Side-chain swaps in a minibinder against a bacterial metal-sensitive repressor

The target was a bacterial protein of the metal-sensitive transcriptional repressor family.

Target sequence: MARIEGHVRAIKEMAGHDRDCGDLLIQIAAARSALDNVGKLILKDHLRECVVEGVESGNKEKVLADLEGALDKFIR

Starting binder sequence: SDVRSAEGSAEAFLRIAEEFMEIRKLSKPGSPASRELLRAQRTLAEWGMVFVKFVKSEDPNNEKMTRVAARLERALQ

Backbone model:
């Protein structure tokens, strides 16, 4: 997250200097793609932890409900 | 699962979505950069909402996440 936040800040400086060119577009798209990938990784980790917690507690109904809820929101 | 970690994620995505909103104010209206910034803004706000919903599934009365959701909704337009 912190490295990507620095990238976003650099884009802000480029935009502030009125540099609405192809390089700026490439940087914006790259930051969006990188952050989308971070979102997927964070969601994957949360889902993994839901499974682990359910296995340790033996509460499979909670695990399934959490997974279904997360998938519904993600797949939308 | 770690509900506090999901709160942190929701807040982080909101912060970056709002950064893109601020950057978009510096771009020329209707420009390709303005459109790409709006697309990035919305992508991040959607991720923020995913994590708000995750927190609220465990803590439905979380007032911080209610306030975070309101700010994310503004970022979604």
């Amino acid at each position: 997250m912190a490295r990507i936040e620095g990238h976003v800040r650099a884009i802000k400086e480029m935009a502030g200097h009125d540099r609405d060119c192809g390089d700026l577009l490439i940087q914006i798209a790259a930051a969006r793609s990188a952050l989308d990938n971070v979102g997927k990784l964070i969601l994957k980790d949360h889902l993994r932890e839901c499974v682990v917690e359910g296995v340790e507690s033996g509460n499979k109904e909670k695990v399934l409900a959490d997974l279904e809820g997360a998938l519904d929101k993600f797949i939308r | 699962s770690d509900v506090r970690s999901a709160e942190g994620s929701a807040e982080a995505f909101l912060r970056i979505a709002e950064e893109f909103m601020e950057i978009r104010k510096l771009s020329k209206p209707g420009s390709p950069a303005s459109r790409e910034l709006l697309r990035a803004q919305r992508t991040l706000a959607e991720w923020g909402m995913v994590f708000v919903k995750f927190v609220k599934s465990e803590d439905p009365n979380n007032e911080k996440m209610t306030r975070v959701a309101a700010r994310l909704e503004r970022a979604l337009q």

Every structure, gain, loss and neutral result described here was computed rather than measured.

Round 1 tried D2L, and predicted affinity stayed about level with the starting design. In the binder's first helix, Asp2 had only grazed target His46 and Glu49, whereas leucine packed against both. Removing an acid near a glutamate looked chemically sensible, but the closer contact brought no clear benefit, and the start remained the incumbent.

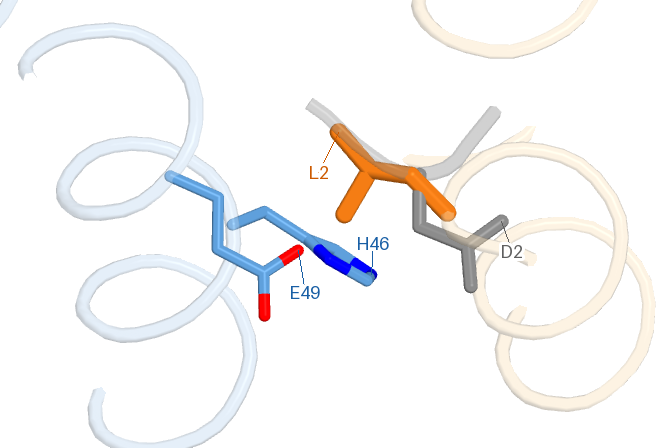
D2L beside target His46 and Glu49, with the old side chain gray, the new one orange and target residues blue. Only one of the repeated predictions is pictured each time, with dashes for its possible hydrogen bonds; some don't hold up in repeat predictions, and the text doesn't count them.

In round 2, D2I+A40L+T43L underperformed badly in silico. In the binder's second helix, Ala40 had rested against target Arg32, and Thr43 had hydrogen-bonded to that arginine. The variant could not be placed reliably on the target. Two leucines may have crowded this spot while removing a polar partner, though no single swap could be blamed.

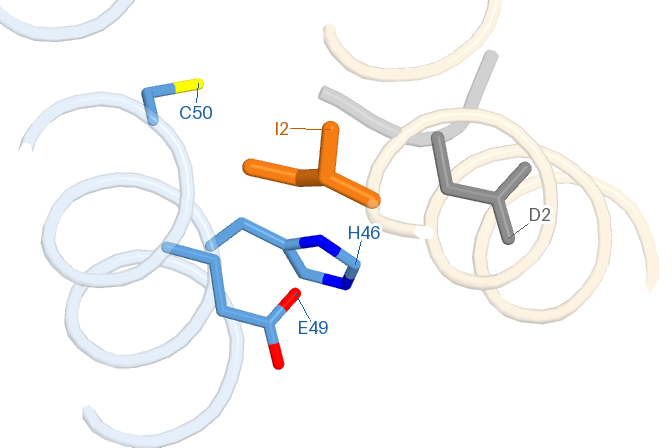
D2I with target His46, Glu49 and Cys50.

Round 3 brought A6Q+L37Y and a large decrease in predicted affinity. Binder Ala6 had brushed target His46, and binder Leu37 had packed against target Ile28. Both replacements were larger and more polar, which might have spoiled the fit, but there was no trustworthy model of the complex in which to check.

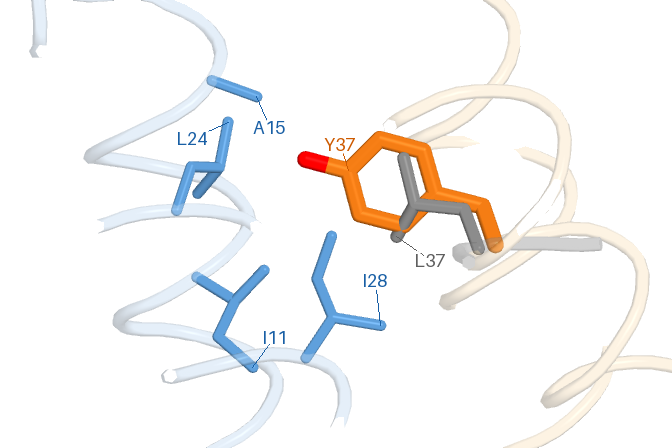
L37Y among target Ile11, Ala15, Leu24 and Ile28.

With F13P in round 4, predicted affinity fell steeply. Binder Phe13 had lain over target Gly39, where the lack of a side chain left room for a ring. No dependable binding arrangement emerged with proline, which removed that ring and, lacking a backbone amide hydrogen, probably disturbed the first helix too.

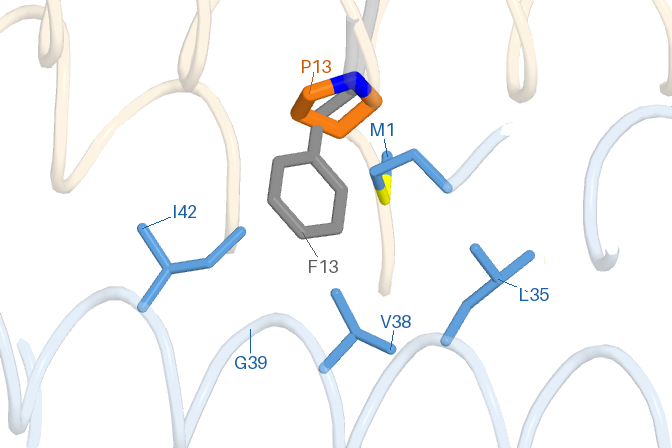
F13P laid onto the earlier design's pose, near target Met1, Leu35 and Gly39.

Round 5 tested L44A, which outperformed the incumbent by a wide margin in silico and replaced it. Alanine in the second helix still touched target Leu35, as leucine had. Binder Phe13 now reached target Met1 and Leu35, and binder Ala12 also met Met1, although some packing on target Arg32, Asp36 and Cys50 was lost. The leucine had probably been too bulky, so that trimming it let the neighboring helix settle against the target.

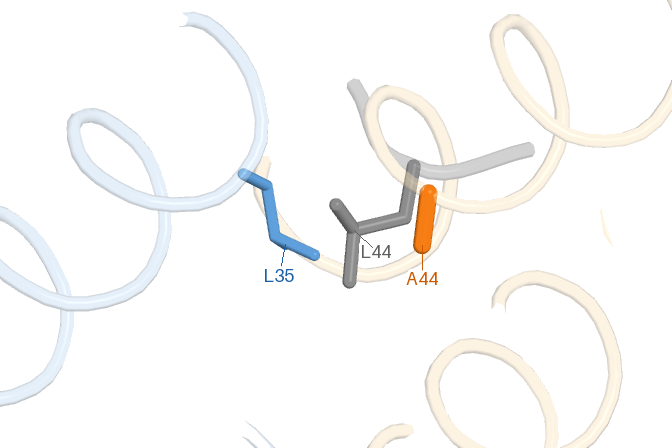
L44A next to target Leu35.

E19S, in round 6, left predicted affinity essentially unchanged and was not kept. Binder Glu19 in the first helix had packed against target Val8 and formed a salt bridge with target Lys12. Serine scarcely reached the valine, but binder Glu22 picked up the lysine, plausibly compensating for the lost charge pair.

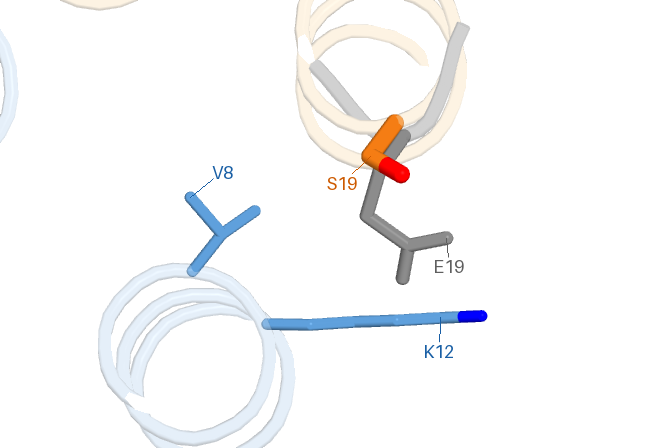
E19S with target Val8 and Lys12.

Round 7 combined E46Q+W47R, and the variant underperformed severely in silico. Binder Glu46 had formed a salt bridge with target Lys73. Binder Trp47 had hydrogen-bonded to target Asp36 while spreading across target Gly39, Lys40, Leu43 and Phe74. The variant's placement was uncertain. Losing the broad ring and putting a positive charge near lysines was a likely cause, though the neutralized glutamate may also have mattered.

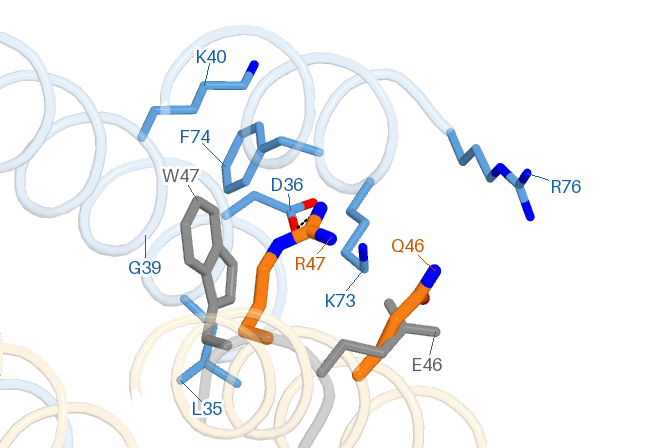
E46Q+W47R amid target Asp36, Gly39, Lys40, Lys73 and Phe74.

In round 8, R39A performed on a par with the incumbent in silico and was set aside. Arg39 in the binder's second helix had leaned on target Arg32, which alanine hardly reached. Packing between two positively charged side chains was apparently worth little.

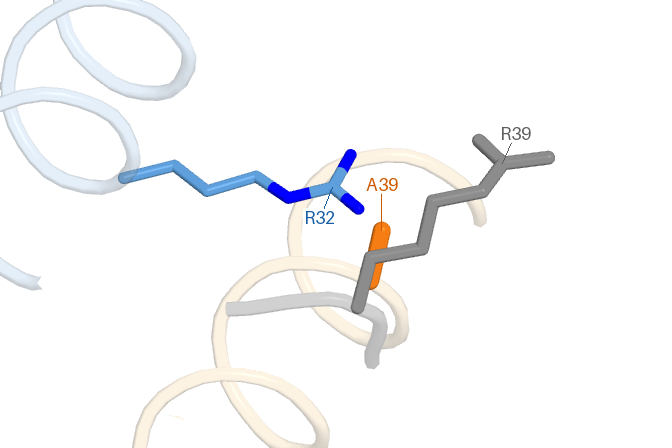
R39A opposite target Arg32.

Round 9 made the swap F13L, and predicted affinity decreased. Leucine kept the contact with target Met1 but lost those with target Leu35 and Gly39, while binder Ala40 regained target Arg32. Since leucine generally suits helices, the result suggested that this position needed the reach and flat face of the ring as well as a sound backbone.

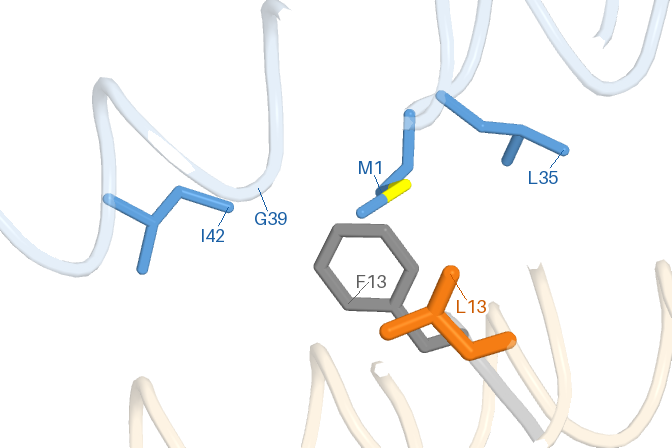
F13L near target Met1, Leu35, Gly39 and Ile42.

Round 10 introduced S27V+E46S+K53T, which increased predicted affinity, and all three swaps were carried forward. Binder Ser46 gave up the salt bridge to target Lys73 but packed against target Phe74 and hydrogen-bonded to its backbone. Binder Thr53 met target Asp66 and Ala70, where lysine had made no lasting contact, and Val27 in the binder's loop lightly touched target Ala15. Binder Trp47 and Met49 also gained contacts with target Ile75 and Phe74, respectively. A closer fit along the target's C-terminal end seemed the likely benefit, but the credit belonged to the set.

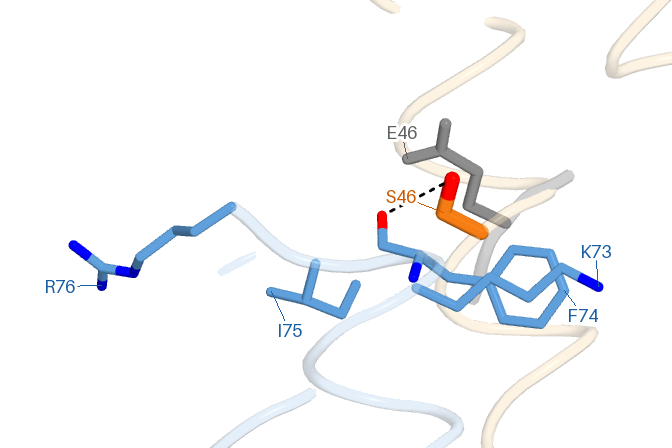
E46S beside target Lys73, Phe74, Ile75 and Arg76.

In round 11, S46G+W47F+M49F underperformed the new incumbent in silico. Glycine lost the serine's hydrogen bond to target Phe74, and binder Phe49 failed to keep the methionine's contact with that residue. Binder Phe47 still covered target Gly39 and Lys40, but it had no ring NH to offer target Asp36 and no longer reached target Leu43, Leu71 or Ile75. Any of these losses, or glycine's flexibility within a helix, could have contributed.

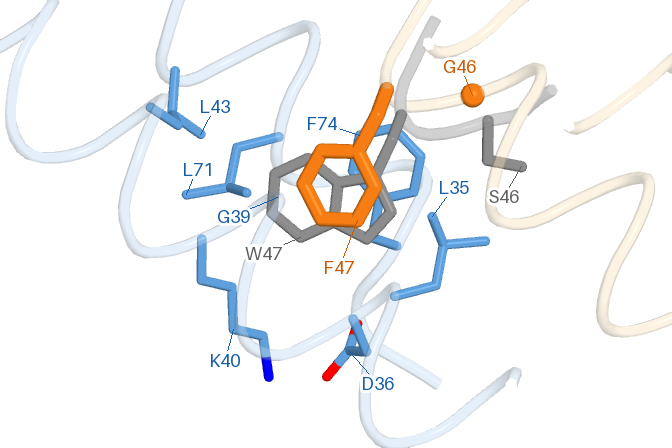
S46G+W47F with target Asp36, Gly39, Lys40, Leu43 and Phe74.

E36F+A40D+S46I followed in round 12, with a sharp drop in predicted affinity. Binder Phe36 touched the same target residues as the glutamate had, Leu25 and Ile28. Binder Asp40 pressed a charge against the nonpolar target Ile28 and contacted target Arg32 without forming a salt bridge. Binder Ile46 lost the hydrogen bond to target Phe74. Partly burying an unpaired acid while giving up that bond could explain the cost, although the effects were not separated.

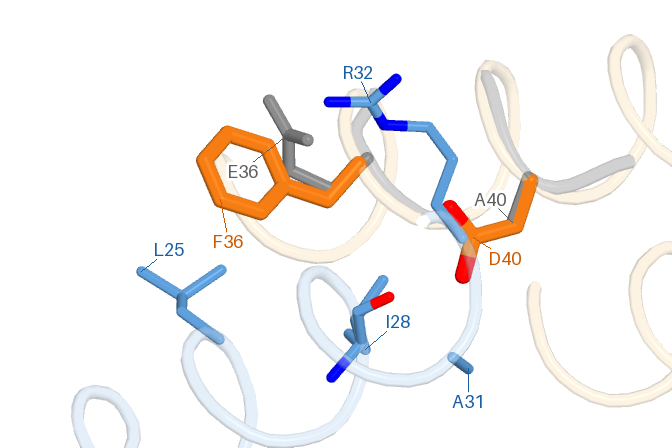
E36F+A40D facing target Leu25, Ile28, Ala31 and Arg32.

Round 13 paired D2L+E58L, which outperformed the incumbent in silico and took its place. Binder Asp2 had sat close to the like-charged target Glu49, whereas leucine packed against target His46, Glu49 and Cys50. The histidine also gained packing from binder Ala6 and a hydrogen bond from binder Ser9. Binder Leu58 touched target Val63 less than the glutamate had. The new contacts pointed toward position 2, but D2L alone had been neutral in round 1, so the gain may have depended on E58L or on the swaps adopted in between.

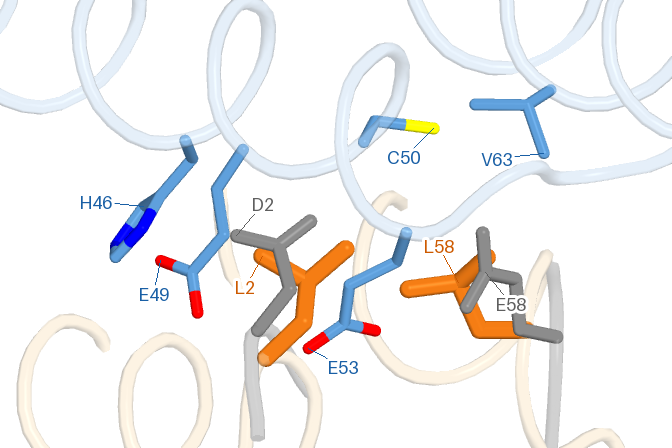
D2L+E58L with target His46, Glu49, Cys50 and Val63.

In round 14, I23K+A33L+L37I lowered predicted affinity. Binder Ile23 had packed against target Ile11 and Lys12, and its replacement lost the isoleucine and set one lysine beside another. The salt bridge from binder Arg15 to target Glu5 also disappeared. Binder Leu33 gained packing on target Leu24 and Ile28, and binder Ile37 kept hold of the latter, making charge repulsion a plausible but unproven explanation.

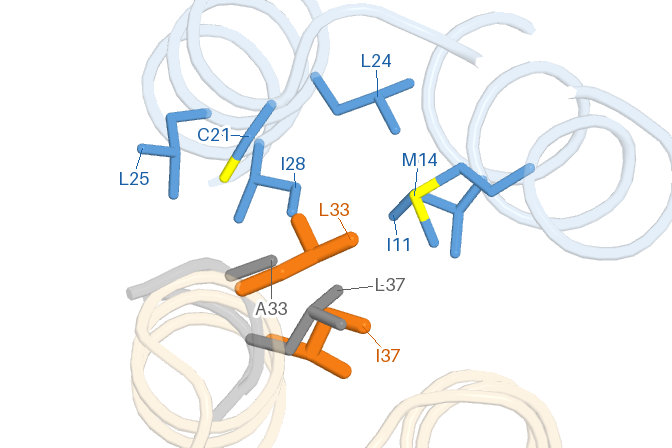
A33L+L37I near target Ile11, Leu24, Leu25 and Ile28.

Round 15 tested V50W alone, and it underperformed heavily in silico. Val50 in the binder's second helix had nestled against target Ala70, Leu71 and Ile75. Tryptophan contacted target Leu43 and Phe74 instead, and farther away binder Ser9 lost its hydrogen bond to target His46. The ring was probably too large for the valine's niche and shifted the surrounding interface.

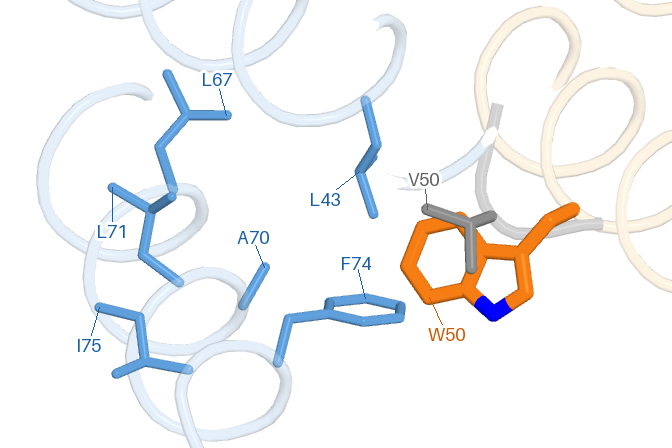
V50W among target Leu43, Ala70, Leu71, Phe74 and Ile75.

With V27I+E36M+F51N in round 16, predicted affinity held roughly steady, and the incumbent stayed. Binder Ile27 made fuller contact with target Ala15, and binder Met36 kept target Leu25 while trading Ile28 for Ala29. Binder Asn51 replaced aromatic packing on target Ile42, Leu43 and His46 with a hydrogen bond to the histidine, which lost its contacts with binder Leu2 and Ala6. Gains and losses may have cancelled.

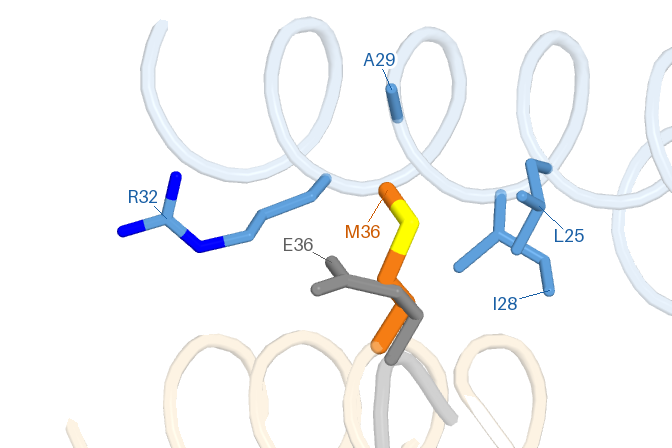
E36M alongside target Leu25, Ile28, Ala29 and Arg32.

Round 17 tried L2V, which roughly matched the incumbent in silico and was not adopted. Valine preserved the packing on target His46, Glu49 and Cys50, added target Glu53, and made backbone hydrogen bonds to both glutamates. These extra contacts did not translate into a better prediction.

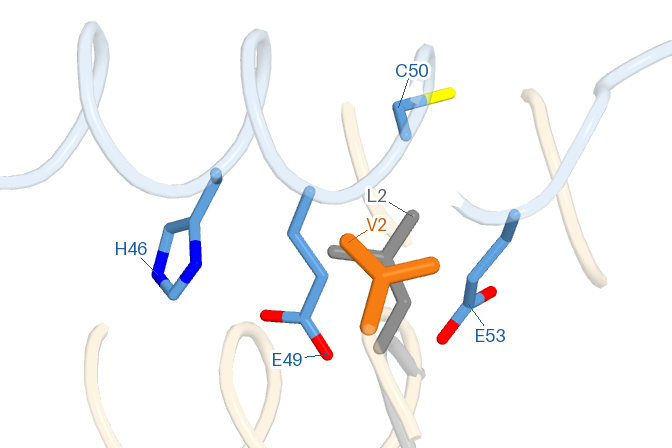
L2V with target His46, Glu49, Cys50 and Glu53.

The best design overall was the incumbent from round 13, carrying D2L+S27V+L44A+E46S+K53T+E58L. It far outperformed the start in silico, and its interface was modelled with confidence.

Final binder sequence: SLVRSAEGSAEAFLRIAEEFMEIRKLVKPGSPASRELLRAQRTAASWGMVFVTFVKSLDPNNEKMTRVAARLERALQ

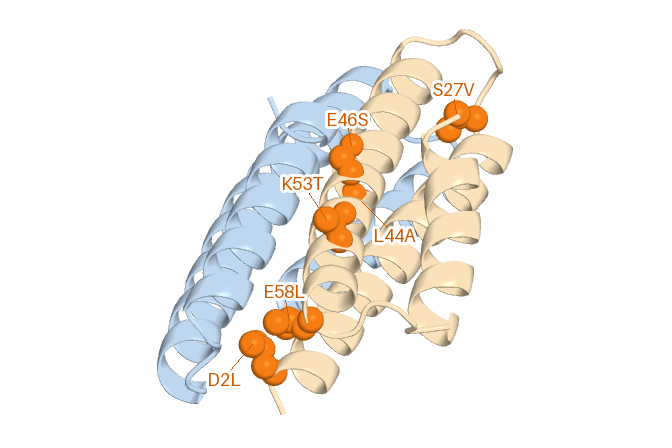
The whole final complex, with the target pale blue, the binder pale orange and side chains that differ from the start as orange spheres.

Taken together, the predictions favored two binder helices presenting a largely nonpolar face, with side chains sized to the space available. At its center they preferred an aromatic Phe13 over target Met1, Leu35 and Gly39, a small Ala44 against target Leu35, and a compact Val50 against target Ala70, Leu71 and Ile75. Single swaps supported each of these preferences. Combined swaps suggested, less directly, keeping Trp47 for its broad packing and hydrogen bond to target Asp36, Ser46 for its bond to the backbone of target Phe74, and a nonpolar Ile23 beside target Ile11 and Lys12.

Elsewhere the predictions were more permissive. Leucine and valine served about equally at binder position 2, binder Glu19 and Arg39 were each replaceable, and binder Phe51 gave way to asparagine without net cost when other swaps came with it. What the predictions disfavored was bulk at binder positions 44 and 50, loss of the ring at 13 and, on the weaker evidence of grouped swaps, a positive charge at 23 or 47 or a larger or acidic side chain at 40.